# Mutating a nanobody against a Fusobacterium heat-inducible protein

A glutamate on one of its strands offers a negative charge to any binder approaching this site on a heat-inducible protein from Fusobacterium. Around it lie polar loops, more acidic side chains and a few hydrophobic ones.

The target sequence: MKKIILSITILISLIGCTNLEKKEESLPQTINSVVELINVEYNLVNIFPDQGLTLGFDENGRIFGYSGLNRFFGRAEIINGSIKIVSLSSTRMGGSREDLIREDQYLTLLKSMTKIQKENENLVLSNEKEEQLIFSVK

The starting nanobody: QVQLVESGGGLVQAGGSLRLSCAASGISFSNSIMAWYRQDPGKQRALVARIFTKGSAVYDDSVKGRFTISRDNAKNTVHLQMNSLKPEDTAVYYCNAQPINSVPQYWGQGTQVTVSS

Predicted starting complex, target first:
């Protein structure tokens, strides 16, 4: 309580002294404002649509899903429709070379995403190369 | 070569209607997710509507109930029927194609829609 109140007062003073009033400050965004369904795995539908690939979010910015052979989990930061995958780990099950390559391609695309938006029941991630991952609940 | 050619834009009074069309070539149209985006000056393109390969559609909340996206796989065209147009619908409208199992997506040249009050 005291730190929050003091931080608001100091921020106002510092903004006045540092002339930060010219720039909009980015604030953390709740996951629910960008992801319609929390703790639900969305199905990837535009890239490798028959492979059961998924992505889900919890309310705290954790991500999770299935990448073709393995379960993955990690953390994402979401601010004003921008996303950054800050960590990603997976289980280490083996499989065919083709499955391992596809898994790496999906996770590489996922880690490259910089924008996120909801489309009613769907979720769309995209990057600066205009590549996108389109997810549907089902 | 992928080509998406929009048509049907123009000037219309508030409350009026327009129908946008996009003719696609150089892709497997029936296996492509199609969309309409719009762009205000100085802003990024924003989704208006998306239609999936099986015909289901999603809409931005600001156009839901007024706009309808449709596709004709026999003619390789996607359409946006825009009813009850408002001045805030004024934008350049872009056709977009996302072929299934394709990392690239494709864009048309855009067509201007201007809604006067």
């Amino acid at each position: 309580m005291k730190k929050i109140i003091l931080s608001i007062t100091i921020l106002i003073s510092l903004i006045g002294c540092t002339n930060l009033e010219k720039k909009e400050e980015s604030l953390p965004q709740t996951i629910n404002s960008v992801v319609e369904l929390i703790n639900v795995e969305y199905n990837l539908v535009n890239i490798f649509p028959d492979q059961g690939l998924t992505l889900g979010f919890d309310e705290n910015g954790r991500i999770f899903g299935y990448s073709g052979l393995n379960r993955f989990f990690g953390r994402a930061e979401i601010i004003n429709g921008s996303i950054k995958i800050v960590s990603l780990s997976s289980t280490r099950m083996g499989g065919s070379r083709e499955d391992l390559i596809r898994e790496d391609q999906y996770l590489t695309l996922l880690k490259s995403m910089t924008k996120i938006q909801k489309e009613n029941e769907n979720l769309v991630l995209s990057n600066e190369k205009e590549e996108q991952l389109i997810f549907s609940v089902k | 070569q992928v080509q998406l050619v929009e048509s049907g834009g123009g000037l219309v009074q508030a409350g009026g209607s327009l129908r946008l069309s996009c003719a696609a070539s150089g892709i497997s149209f029936s296996n492509s997710i199609m969309a309409w985006y719009r762009q205000d000056p100085g802003k990024q393109r924003a989704l208006v509507a998306r239609i999936f390969t099986k015909g289901s559609a999603v809409y931005d909340d600001s156009v839901k109930g007024r706009f309808t996206i449709s596709r004709d796989n026999a003619k390789n065209t996607v359409h946006l029927q825009m009813n009850s147009l408002k001045p805030e619908d004024t934008a350049v409208y872009y056709c977009n194609a996302q072929p299934i199992n394709s990392v690239p997506q494709y864009w048309g040249q855009g067509t201007q829609v201007t809604v006067s009050s």

Numbering runs sequentially along each chain rather than by an antibody scheme. All the structures and binding effects here are computed, and none is measured. Each mutant is built on the best design so far, the incumbent, and compared with it.

## R50->Y and V103->I

The binder's R50, in CDR2, forms a salt bridge with target E119, while V103 in CDR3 rests against target L109 and E131. If the incumbent acquires both mutations, which way would predicted binding move?

Downward, most likely. The mutant has no reliable placement on the target. Tyrosine cannot supply arginine's charge, and isoleucine may crowd its neighbours, but either could be responsible.

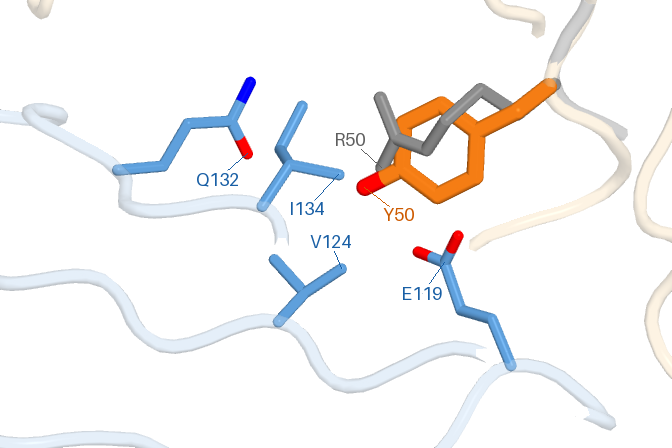
R50->Y overlaid on the earlier pose near target E119, V124, Q132 and I134, with the old side chain gray, the new one orange and target residues blue. These views use one predicted model apiece and draw its polar contacts as dashes; the text goes by what most predictions agree on, which may be fewer bonds.

## Y59->W and Q105->P

Y59 in CDR2 makes a backbone hydrogen bond to target N120. Q105 in CDR3 packs against and hydrogen-bonds to target E130 and Q132. Is the binder predicted to improve with these mutations?

It appears so, and this mutant becomes the incumbent. W59 keeps the backbone bond, while P105 only grazes E130 and Q132. Binder P104 now meets target E131, and V103 leaves target L109. Proline may stiffen the loop usefully, but the contacts do not explain the gain or say which mutation earns it.

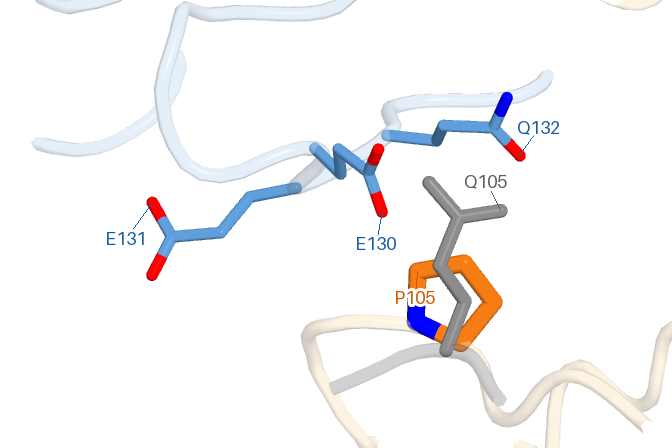
Q105->P beside target E130, E131 and Q132.

## I33->T and V103->L

I33 in CDR1 leans on target N46, and V103 on target E131. In predicted binding, is this mutant an improvement or a regression?

A large regression, with no trustworthy pose. Threonine offers less nonpolar surface, and leucine gives up the beta-branching that favors an extended backbone. Either might unsettle the fit.

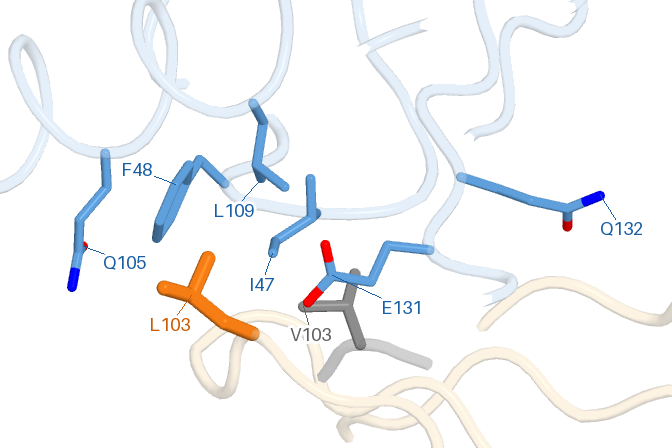
V103->L among the target's I47, F48, Q105, L109, E131 and Q132.

## R50->M and S102->Y

R50 pairs with target E119, whereas S102 in CDR3 just brushes target I47. Would these mutations be expected to help or hurt the interaction?

Hurt, and badly. No dependable complex emerges. Methionine is long and flexible like arginine but uncharged, so the salt bridge is impossible. The bulky tyrosine could also be at fault.

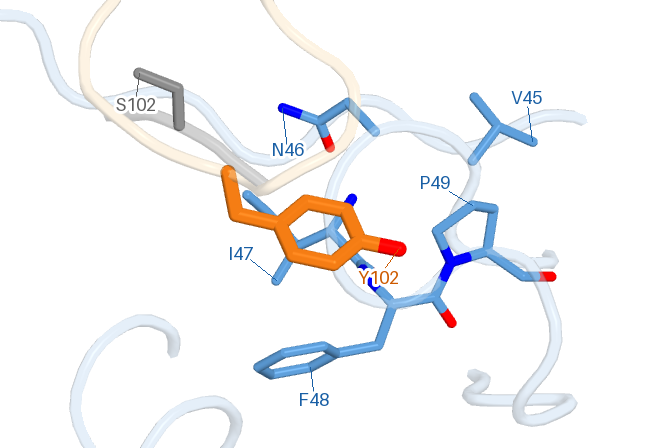
S102->Y overlaid on the earlier pose, beside target V45 through P49.

## Q98->E and I100->L

In CDR3, Q98 lightly touches target N46, Q132 and I134, and I100 lies against target N46 and P49. What consequence should we predict for target engagement?

Probably much weaker engagement, and the pose is uncertain. Glutamate brings negative charge toward an already acidic site, while leucine reshapes the surface facing P49. Their effects cannot be separated.

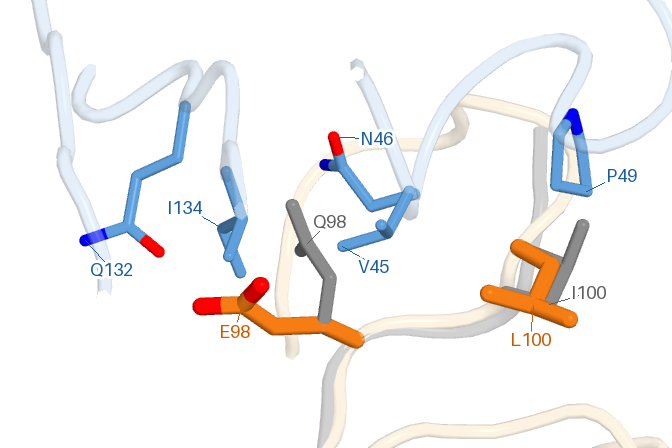
Q98->E and I100->L overlaid on the earlier pose, near target V45, N46, P49, Q132 and I134.

## F52->V and N101->F

F52 in CDR2 covers target V45. N101 in CDR3 bonds backbone to backbone with target N46, hydrogen-bonds to the backbone of target F48 and packs against that residue. Which word fits this mutant's predicted binding, stronger or weaker?

Weaker, by a wide margin, with no convincing docking. Valine may fall short of V45, and a phenyl ring cannot replace an amide as a hydrogen-bonding partner.

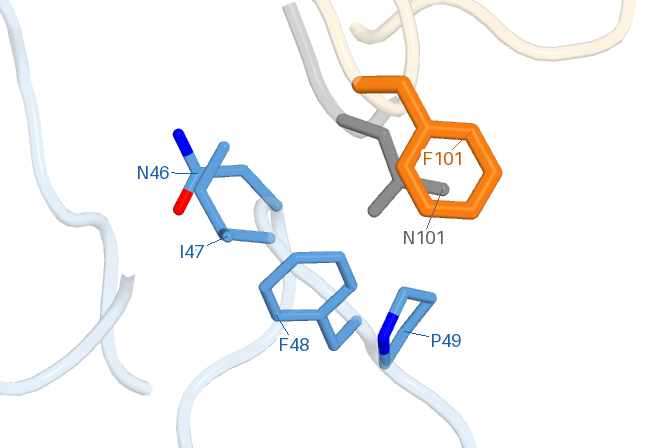
N101->F overlaid on the earlier pose, beside target N46, I47, F48 and P49.

## S102->F

S102 has only its glancing contact with target I47. If the incumbent takes phenylalanine here and changes nothing else, where would predicted binding go?

Downward, most likely, and the binder's position becomes unclear. So faint a contact hardly explains the loss. Perhaps the small, polar serine matters for the shape of the loop.

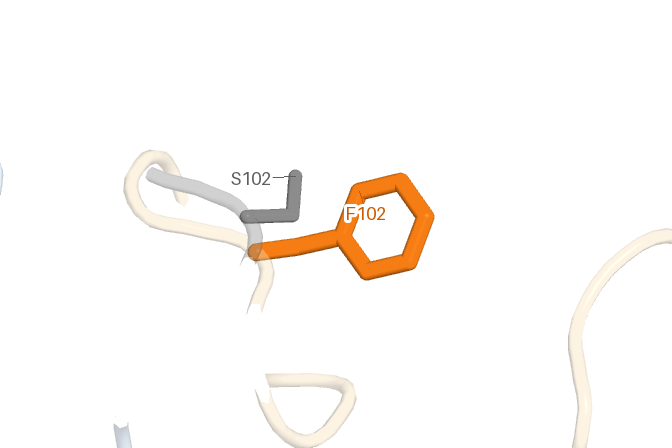
S102->F, with no target residue close enough to be drawn.

## N101->L and P105->T

N101 holds the target backbone at N46 and F48, and P105 skims target E130 and Q132. Do the predictions show a better binder after these mutations?

It appears not; predicted binding worsens sharply, without a credible pose. Leucine is close to asparagine in size but lacks its polar groups, and threonine removes proline's backbone restraint. Both are plausible causes.

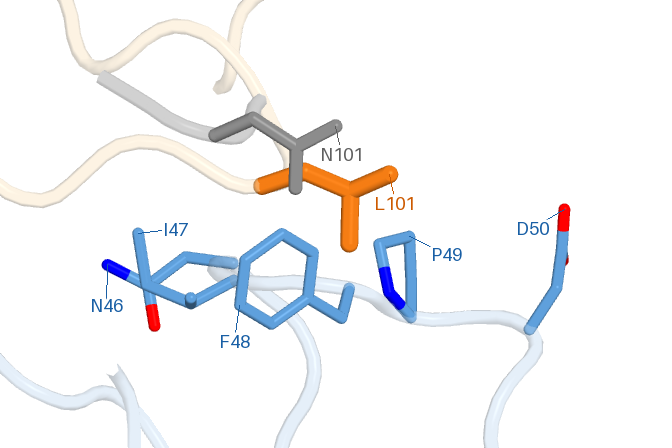
N101->L overlaid on the earlier pose, beside target N46 through D50.

## F52->A and V103->K

F52 contacts target V45, and V103 contacts target E131. Should we expect an improvement or a regression in binding?

A severe regression, and the model cannot place the binder with assurance. Lysine near a glutamate sounds attractive, but this position also lies near the hydrophobic target residues I47 and L109. Alanine, meanwhile, removes an entire aromatic ring, so the blame may be shared.

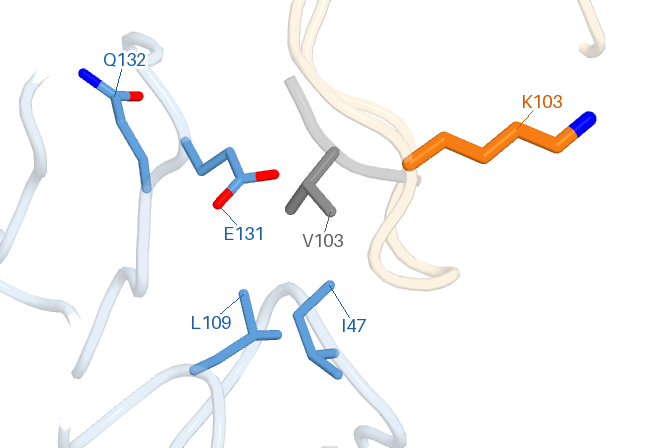
V103->K overlaid on the earlier pose, among target I47, L109, E131 and Q132.

## S102->L

S102 sits at the fringe of target I47. Would leucine, a natural packing partner for isoleucine, help or hurt the modelled interaction?

Hurt. Again no pose is well supported. Aromatic and aliphatic replacements have now each lowered predicted binding on their own, suggesting that this position suits a small or polar residue.

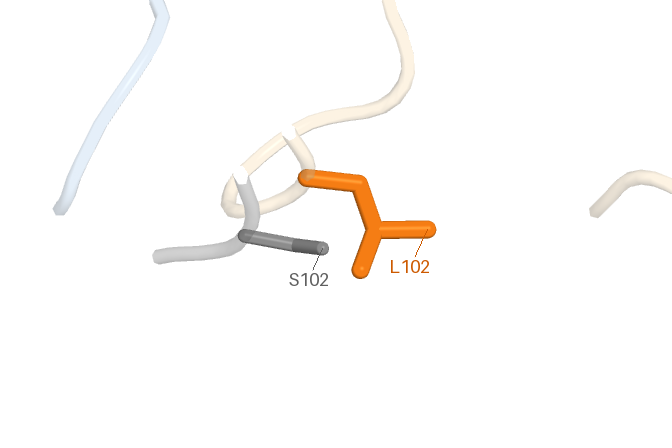
S102->L, with no target residue near enough to appear.

## P104->I

P104 in CDR3 packs against target E131. What is the predicted consequence of isoleucine for engagement?

Probably much stronger engagement, and this mutant takes over as incumbent. I104 still packs on E131, but contacts appear farther away: binder Y37 meets target E119, R50 hydrogen-bonds to target N122, and D61 to target N120. N101 gives up its packing on target F48.

In this complex V103 also bonds backbone to backbone with target Q132. Isoleucine favors an extended chain and restores the backbone NH that proline lacks, so it may let CDR3 lie better along the target strand, reseating the whole binder.

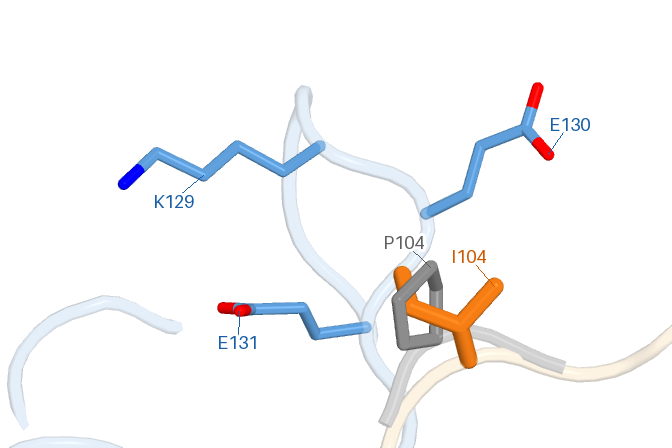
P104->I beside target K129, E130 and E131.

## V103->A and P105->K

Besides its backbone bond with target Q132, V103 now nestles against target I47, L109 and E131. P105 rests on Q132. Is this mutant's computed binding stronger or weaker?

Far weaker, with no settled arrangement. Alanine probably leaves valine's space underfilled, and lysine loosens the backbone. Any attraction to the nearby glutamates seems insufficient to compensate.

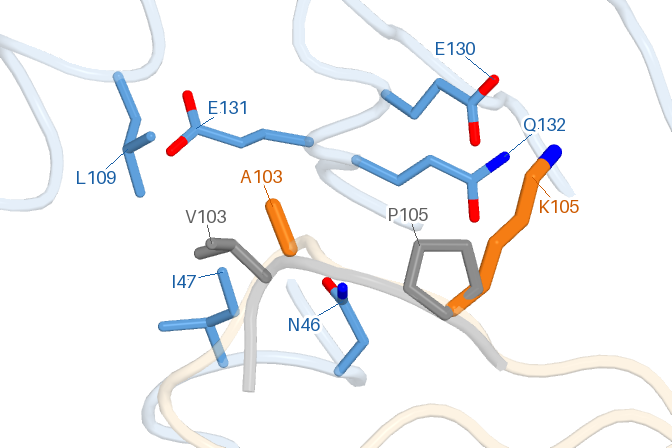
V103->A and P105->K near target N46, I47, L109, E130, E131 and Q132.

## I104->P and P105->Q

I104 packs on target E131 and P105 on target Q132. If the incumbent returns to the starting residues at both positions, which way would predicted binding move?

Downward, most likely. Q105 recovers its hydrogen bonds to target E130 and Q132, but P104 makes no lasting contact and the pose shifts. Binder R50 and F52 now touch target I134, and V58 touches target N120, while Y37 loses target E119 and R50 loses target N122. Local hydrogen bonds seem to matter less than how the whole binder sits.

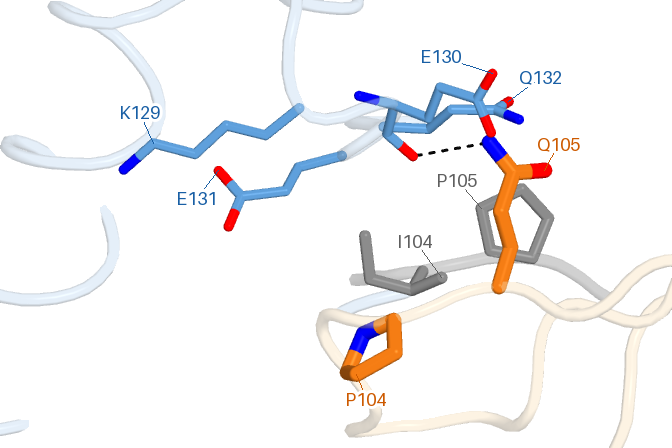
I104->P and P105->Q beside target K129, E130, E131 and Q132.

## I100->L and N101->F

I100 packs against target N46 and P49, and N101 bonds to the target backbone at N46 and F48. Is the binder expected to improve?

It appears not; predicted binding falls steeply and the placement is unreliable. Both mutations have appeared before with other partners, and neither is isolated here. Losing the asparagine amide remains a reasonable suspect.

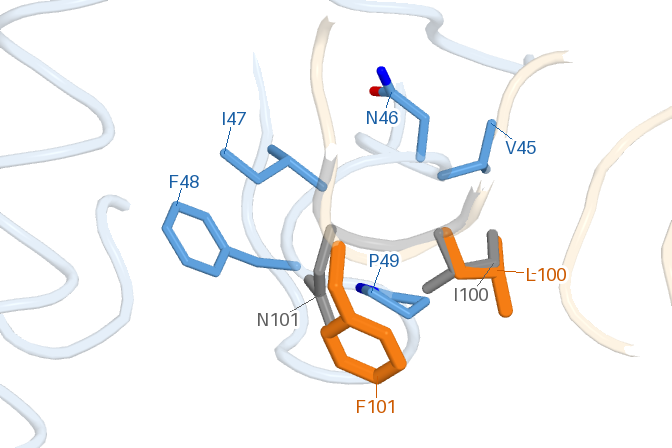
I100->L and N101->F beside target V45 through P49.

## S102->T and P105->M

S102 faintly contacts target N46 and I47, while P105 lies on target Q132. Is this mutant predicted to be an improvement or a regression?

A major regression, with no firm pose. Threonine keeps the hydroxyl, so even its extra methyl may be unwelcome. Alternatively, the flexible methionine may be a poor substitute for proline.

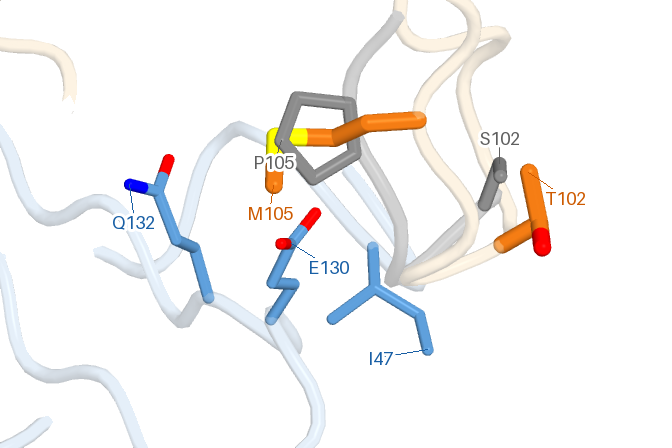
S102->T and P105->M near target I47, E130 and Q132.

## I33->L and I104->L

I33 touches target N46, and I104 touches target E131. Would exchanging both for their isomer help or hurt predicted binding?

Hurt. L33 leaves N46 and only grazes target V45 and I134, while L104 packs on both E130 and E131 of the target. Size and hydrophobicity are unchanged, so branching probably matters at one position or both.

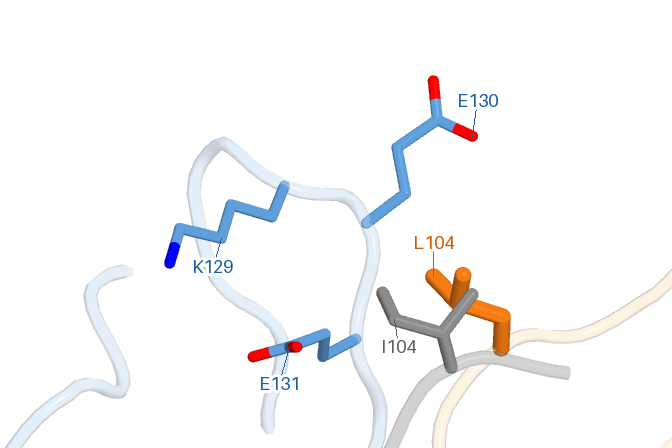
I104->L beside target K129, E130 and E131.

## A57->T and W59->Y

In CDR2, A57 has no consistent contact with the target, and W59 makes the backbone hydrogen bond to target N120. What should we predict for engagement?

Probably stronger engagement, making this mutant the incumbent. Y59 preserves the backbone bond, T57 brushes target E121, and the intervening V58 now packs against E121. This stretch may fit the target loop more closely, although neither mutation can be credited alone.

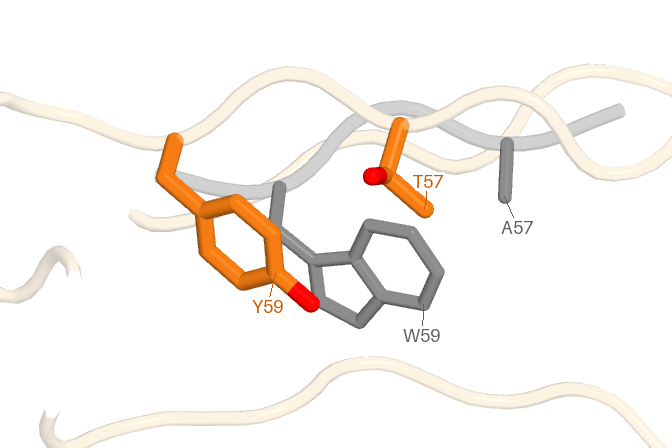
A57->T and W59->Y, with no target residue close enough to be drawn.

## R50->H and I100->T

R50 forms its salt bridge with target E119 and a hydrogen bond to target N122. I100 packs on target N46 and P49. Is predicted binding stronger or weaker with these mutations?

Much weaker, and no pose can be trusted. Histidine is shorter than arginine and mostly neutral, while threonine keeps isoleucine's branching but loses nonpolar surface. Either loss could matter.

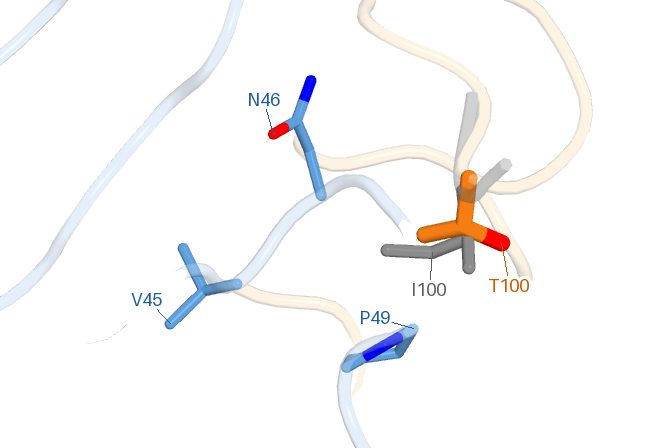
I100->T overlaid on the earlier pose, near target V45, N46 and P49.

## What this target wants from a binder

The best design overall carries A57->T, P104->I and Q105->P, with position 59 back at tyrosine. It is predicted to bind far better than the starting nanobody, and its interface is modelled with confidence.

Its sequence: QVQLVESGGGLVQAGGSLRLSCAASGISFSNSIMAWYRQDPGKQRALVARIFTKGSTVYDDSVKGRFTISRDNAKNTVHLQMNSLKPEDTAVYYCNAQPINSVIPYWGQGTQVTVSS

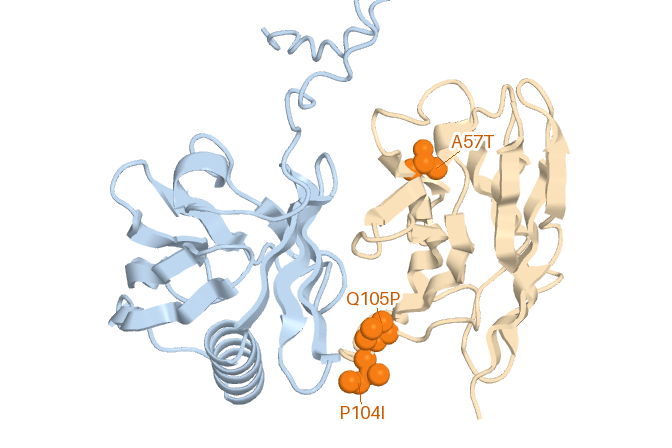
The final complex, with the target pale blue, the binder pale orange and side chains that differ from the start as orange spheres.

The predictions favor a long, positive side chain at binder position 50, where arginine reaches target E119 and N122. Framework Y37 and L47 also meet E119, while V58, the backbone of Y59 and D61 engage the target loop at N120 and E121.

Along the target's V45 to P49 loop, they favor isoleucine at binder positions 33 and 100, an aromatic F52, a neutral Q98, and N101 for hydrogen bonds to the backbone. Serine suits position 102 despite its slight contact.

Against target E131 and Q132, they favor a compact V103 that also reaches target I47 and L109, followed by a beta-branched I104 and then P105. Isoleucine in place of proline at 104 is the only gain traced to a single mutation.

The clearest things to avoid are bulky hydrophobic residues at 102 and proline at 104. Removing the charge at 50, the amide at 101 or the ring at 52, resizing V103, and trading isoleucine for leucine also accompany weaker predicted binding, though that evidence comes only from paired mutations.